# Nanobody variants against cold shock-like protein CspA

Target, cold shock-like protein CspA: MDTGTVKWFNETKGFGFISPDNGGDDLFAHFSEIRGTGFKTLTDNQKVSYEVKRGPKGLQASNITPL

Starting nanobody, numbered sequentially along the chain: QVQLVESGGGLVQAGGSLRLSCAASGRTSSIKIVGWFRQAPGKEREIVGAIRLSDDSTYYADSVRGRVTISRDYAQNTVYLQMNSLKPEDTAVYYCAALERDVSFNGYLVIAMDYWGQGTQVTVSS

All structures and binding outcomes here were predicted by computer, and none was measured.

Design 1. R101K+D102L+V103I+D114F altered the binder's CDR3 loop. R101 had rested on target W8, the D102 backbone had hydrogen-bonded to W8, V103 had lain against target F17 and D26, and D114 had grazed target K13. The swaps were predicted to weaken binding greatly. No reliable complex emerged, so the cause could not be traced.

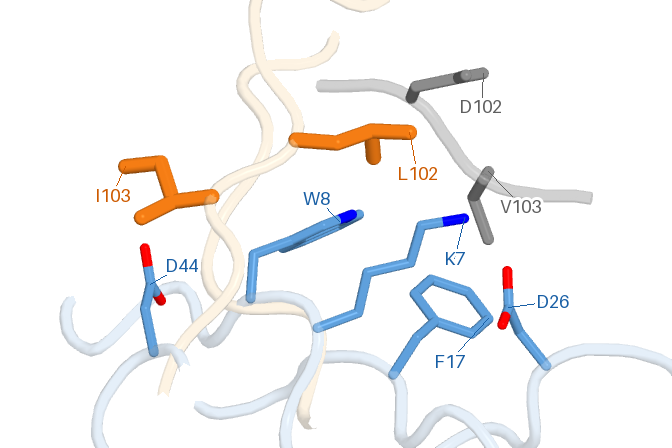
Binder V103I and D102L, overlaid on the starting pose near target K7, W8, F17 and D26, with old side chains gray, new ones orange and target residues blue. Each close-up shows one of several predicted models, with close polar atoms joined by dashes; a bond that most other predictions lack is treated as absent in the text.

Design 2. E100D+V103T+S104T+G107R was also made on the starting design. E100 had no lasting contact, V103 touched target F17 and D26, S104 lay along target D25 and D26 and hydrogen-bonded to D26, and G107 brushed target K57. Predicted binding weakened. T103 gained a hydrogen bond to D26 and R107 one to the target P56 backbone, but T104 lacked serine's side-chain bond to the D26 carboxylate. That loss, or a more polar residue against F17, may have outweighed the gains.

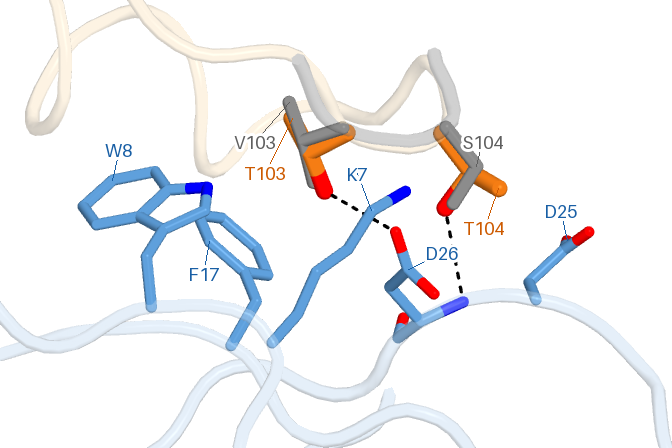
Binder S104T and V103T beside target F17, D25 and D26.

Design 3. I33Q replaced a CDR1 residue that had no persistent target contact. This swap was predicted to weaken binding. Q33 also stayed clear of the target, yet the binder's D102 backbone bond moved from target W8 to K7, and A112 left target F15. The isoleucine may have supported CDR3 from behind in a way that polar glutamine could not.

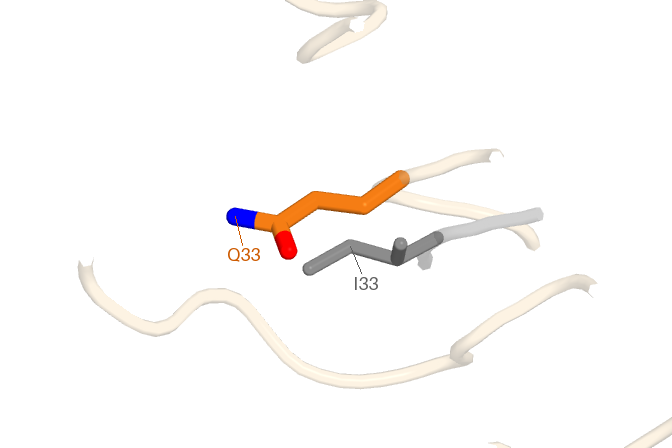
Binder I33Q, with no target residue close enough to be drawn.

Design 4. In S104R+N106Y+A112P+D114L, the outgoing S104 had bonded to target D26, A112 had sat on target F15, and N106 and D114 had skimmed target F17 and K13, respectively. A large loss of binding was predicted, with no dependable pose. Arginine may have been too long for serine's close fit, although the bulky tyrosine or rigid proline could also have disrupted the loop.

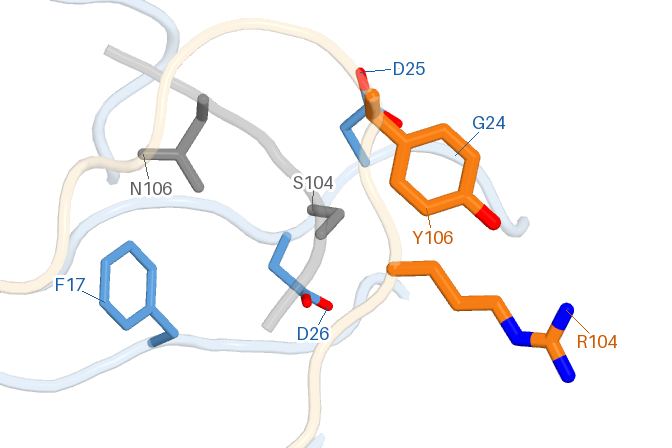
Binder N106Y and S104R, overlaid on the starting pose near target F17, G24, D25 and D26.

Design 5. I31L+V103S+N106S+G107D combined a CDR1 position lacking steady contact with V103, which lay on target F17 and D26, and with N106 and G107, at the fringes of target F17 and K57. Modelled binding fell sharply, and the binder found no convincing placement. Losing valine's nonpolar surface or glycine's backbone freedom were plausible causes.

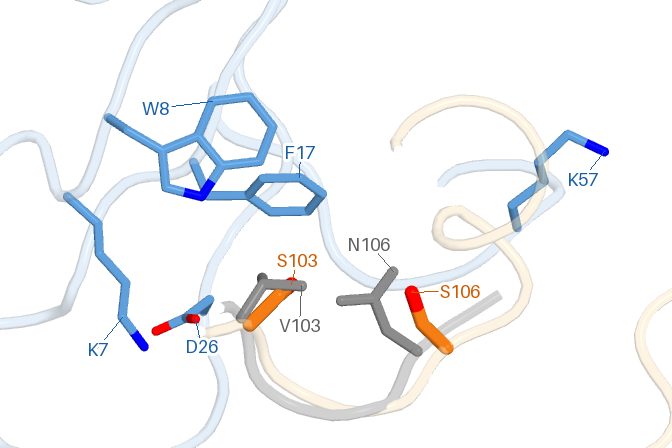
Binder V103S and N106S near target F17, D26 and K57.

Design 6. I31L+R52D+D102P+V110I changed I31 in CDR1 and R52 in CDR2, neither regularly touching the target, along with D102, backbone-bonded to target W8, and V110, which leaned on target K57. Predicted binding was essentially unchanged, and the swaps were not kept. P102 retained the W8 bond and also touched target K7, I110 stayed on K57, and the other swapped residues remained off the interface. Preserving those contacts probably explained the tolerance.

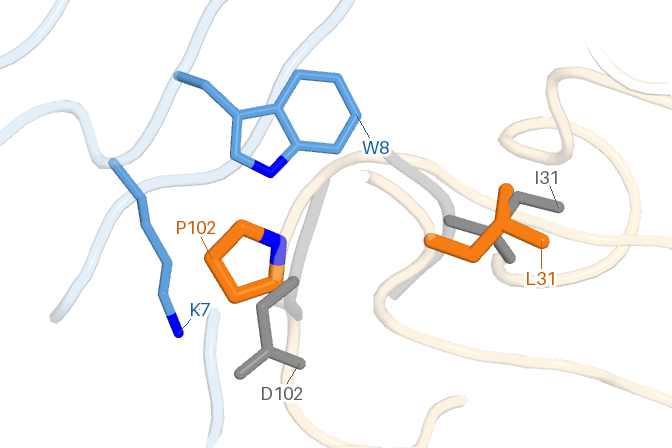
Binder D102P and I31L, shown with target K7 and W8.

Design 7. V110W enlarged the binder side chain resting on target K57. The prediction was for weaker binding. W110 made only glancing contact with K57, although binder A112 now reached target W8. The hydrocarbon stem of this lysine seemed to suit a compact aliphatic partner such as valine or isoleucine better than a broad ring.

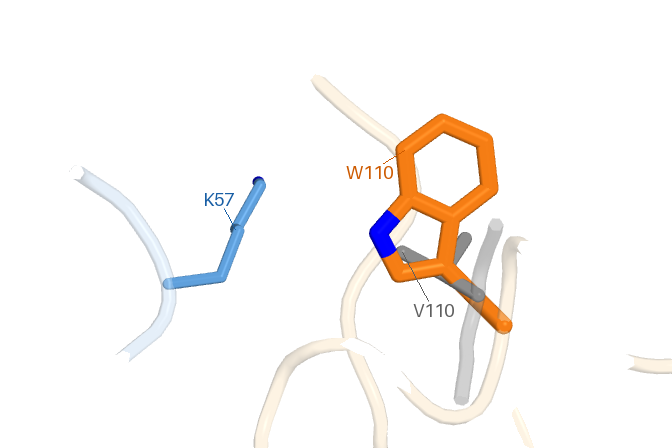
Binder V110W beside target K57.

Design 8. R101K, tested alone, replaced the arginine lying against target W8. It left predicted binding about the same and was not adopted. K101 still lay on W8, presumably because either residue offers a long, positively charged side chain suited to an aromatic face.

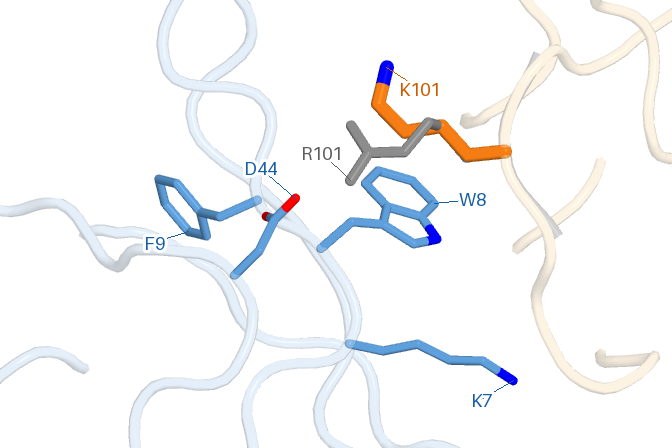
Binder R101K near target K7, W8, F9 and D44.

Design 9. D102P, by itself, changed the residue whose backbone bonded to target W8. No appreciable change in binding was predicted, so the starting design remained the best design so far. Proline preserved the bond and added contact with target K7. Since proline has no backbone NH, the bond probably used the carbonyl and had little need of the aspartate side chain.

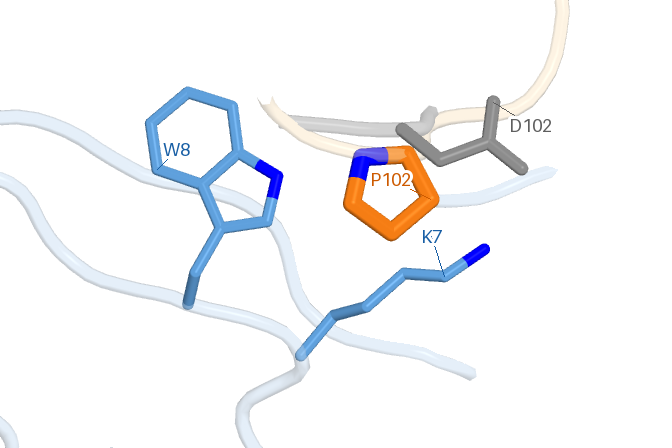
Binder D102P beside target K7 and W8.

Design 10. M113E altered a CDR3 residue that had hydrogen-bonded to target K13 through its backbone. This single swap was predicted to weaken binding severely and gave no trustworthy pose. The earlier contact did not explain this, since glutamate has the same backbone and might even attract lysine. Methionine may instead have anchored the loop against the nanobody's own core.

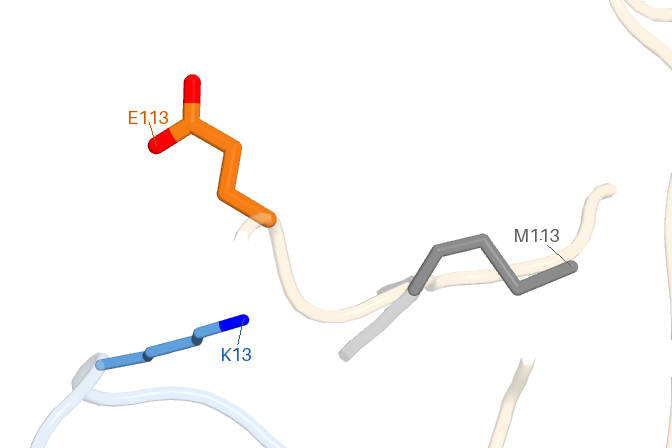
Binder M113E, overlaid on the starting pose near target K13.

Design 11. D102E+V103A+N106S+D114E covered the backbone link to target W8, the valine on target F17 and D26, and marginal contacts with target F17 and K13. Computed binding held roughly level, and nothing was carried forward. E102 kept the W8 bond, A103 retained F17 but not D26, S106 grazed target K57, and E114 had no stable contact. Binder Y108 traded packing on F17 for target Q60. A small nonpolar residue at 103 appeared sufficient in this setting.

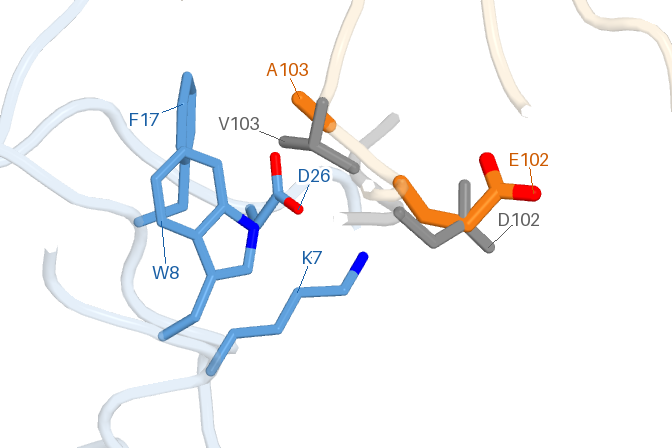
Binder V103A and D102E near target K7, W8, F17 and D26.

Design 12. N106T replaced an asparagine that had only skimmed target F17. The swap was predicted to strengthen binding, making this the best design so far. T106 settled against F17, while binder Y108 gained packing on target Q60 and lost its hydrogen bond to the target G58 backbone. Threonine's methyl group probably suited the aromatic ring better than a polar amide did.

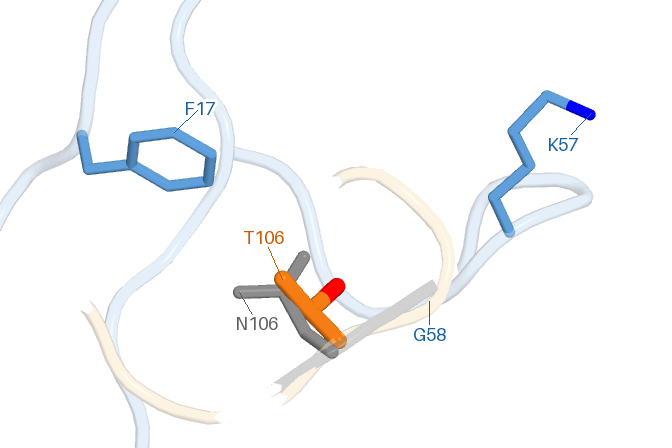
Binder N106T near target F17, K57 and G58.

Design 13. D102E+S104D+T106D+Y108F was built on design 12. There, D102 bonded to target W8, S104 bonded to target D26, and T106 touched target F17. Y108 lay among target F17, F28, K57, G58 and Q60 and hydrogen-bonded to Q60. Predicted binding dropped steeply, with no credible complex. New carboxylates near the target's acidic D25 and D26 may have been repelled, and phenylalanine could not supply tyrosine's hydrogen bond.

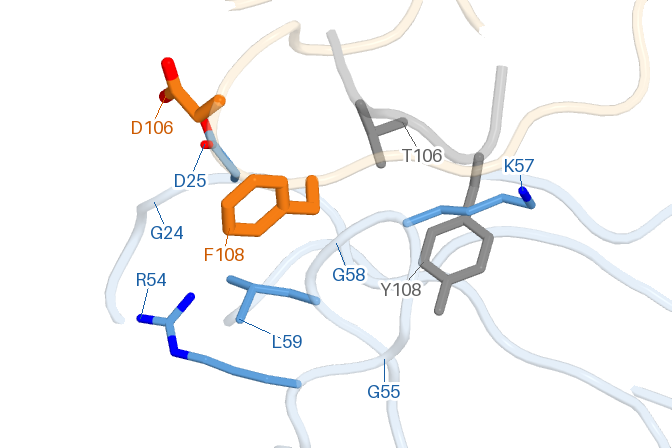
Binder Y108F and T106D, overlaid on the design 12 pose near target D25, K57, G58 and L59.

Design 14. R101S+V103D+Y108E+I111T replaced R101, which in design 12 rested on target W8 and formed a salt bridge with target D44. It also replaced V103 on target F17 and D26, Y108 on target F17, F28 and their neighbours, and I111 on target F15 and K57. Much weaker binding was predicted, and the pose became uncertain. Small or acidic polar side chains probably made poor partners for the target's exposed aromatic rings.

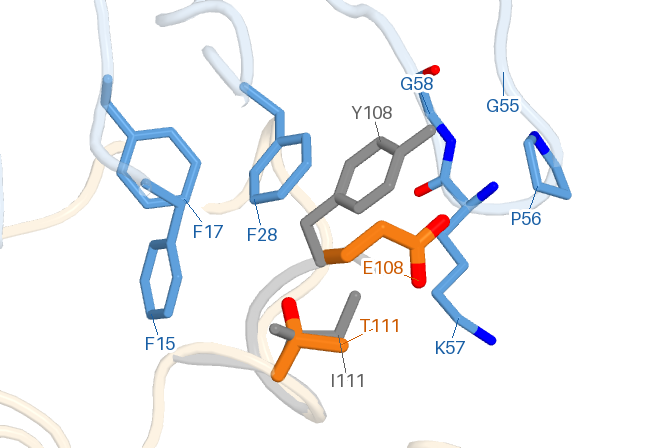
Binder Y108E and I111T, overlaid on the design 12 pose near target F15, F17, F28 and K57.

Design 15. I31L+E100S+V103S+T106S changed I31 and E100, both without sustained contact, and V103 and T106, both against target F17. The combination was predicted to weaken binding markedly. L31 and S100 stayed off the target, S103 only brushed target K7, F17 and D26, and S106 only brushed target K57. Stripping nonpolar cover from F17 was the likeliest reason, though no swap was isolated.

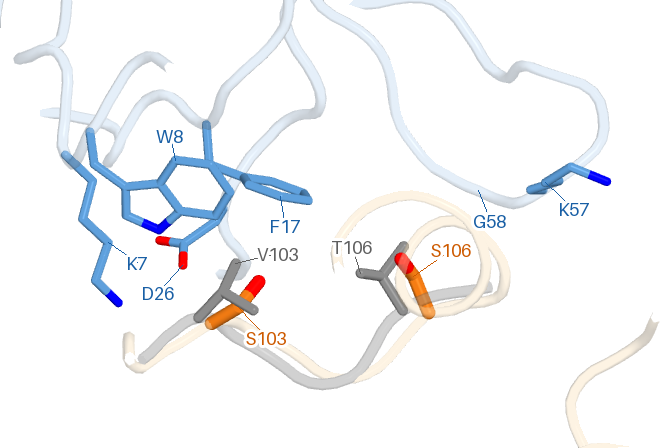
Binder V103S and T106S near target F17, D26, K57 and G58.

Design 16. Y108W replaced the tyrosine that touched target F17, F28, K57, G58 and Q60 and hydrogen-bonded to Q60. Predicted binding strengthened, and this became the best design so far, carrying N106T as well. W108 kept the packing and exchanged the Q60 bond for a side-chain bond to the target L59 backbone and a backbone-to-backbone bond with K57. Elsewhere, binder T106 shifted from F17 to target D25, and R101 lost its salt bridge to target D44. The larger indole probably filled this site better while still offering a hydrogen-bond donor.

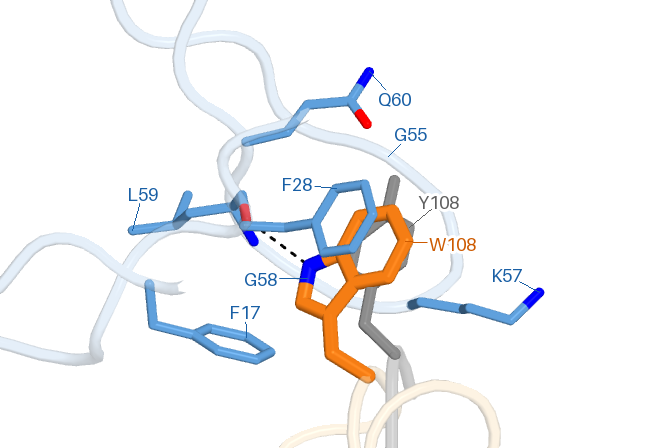
Binder Y108W among target F17, F28, K57, G58, L59 and Q60.

Design 17. S54G+D102E+V103L+V110I was added to design 16. Binder S54, in CDR2, had no steady contact, D102 was backbone-bonded to target W8, V103 touched target F17 and D26, and V110 touched target K57. Together the swaps were predicted to strengthen binding, and all were kept in the best design so far. G54 remained off the interface and the others retained their partners, while binder R101 regained its salt bridge to target D44 and A112 gained contact with W8. Slightly larger aliphatic side chains may have seated the loop more snugly, but no single swap could be credited.

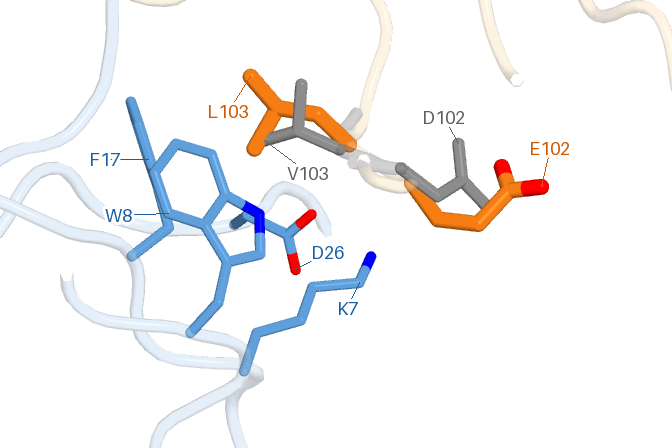
Binder V103L and D102E near target K7, W8, F17 and D26.

Design 18. L103V+G107D+W108Y+I110V was made on design 17. There, L103 lay on target F17 and D26, I110 lay on target K57, G107 and W108 bonded backbone-to-backbone with K57, and W108 reached from target F17 and F28 to L59 and Q60. A large decline in binding was predicted. The valines kept those partners, but D107 merely rested on K57, and Y108 lost L59, hydrogen-bonding instead to Q60 and the K57 and G58 backbones. Binder T106 left target D25, and A112 moved from target W8 to F15. Undoing earlier gains and losing the backbone pairing with K57 probably both contributed.

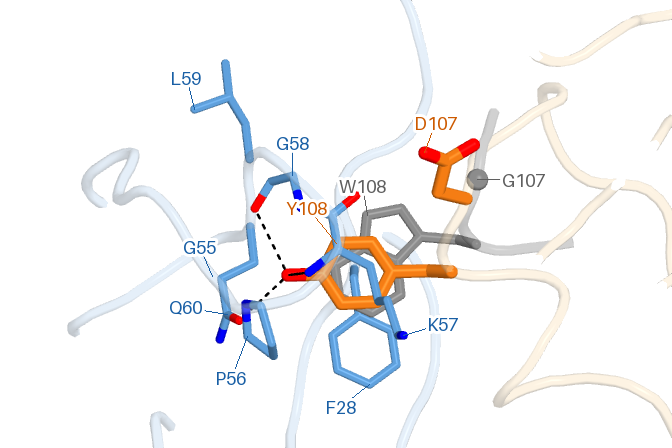
Binder W108Y and G107D near target F28, K57, G58, L59 and Q60.

Design 17 was the best overall, with a confidently modelled interface and much stronger predicted binding than the start. It carried S54G+D102E+V103L+N106T+Y108W+V110I.

Final nanobody: QVQLVESGGGLVQAGGSLRLSCAASGRTSSIKIVGWFRQAPGKEREIVGAIRLGDDSTYYADSVRGRVTISRDYAQNTVYLQMNSLKPEDTAVYYCAALERELSFTGWLIIAMDYWGQGTQVTVSS

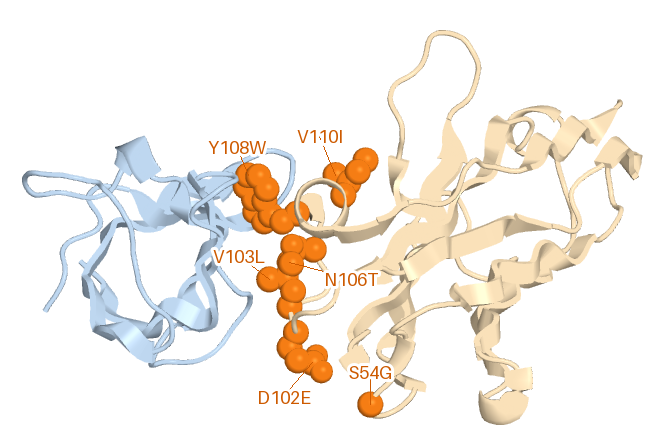
The final complex, with the target pale blue, the binder pale orange and side chains that differ from the start as orange spheres.

The predictions favored a CDR3 that covered the aromatic strand residues of CspA (W8, F15, F17 and F28) and hydrogen-bonded along their edges. The clearest preferences, each from a single swap, were for tryptophan at binder position 108, spanning target F17, F28 and K57 to Q60, and threonine at 106, near target F17 and D25. The best design also placed aliphatic side chains at 103 on target F17 and D26, at 110 on target K57, and at 111 on target F15 and K57, with A112 against target W8 and F17. Binder S104 bonded to target D26, and G107 paired with the target K57 backbone. Binder position 101 accepted arginine or lysine against target W8, while 102 bonded through its backbone and tolerated aspartate, glutamate or proline.

The predictions disfavored tryptophan at binder position 110, glutamine at 33 and especially glutamate at 113, the last two suggesting that residues supporting the loop also mattered. Polar residues at 103, acids at 106 or 108, and replacements for S104 or G107 appeared only in designs with weaker predicted binding, although always alongside other swaps.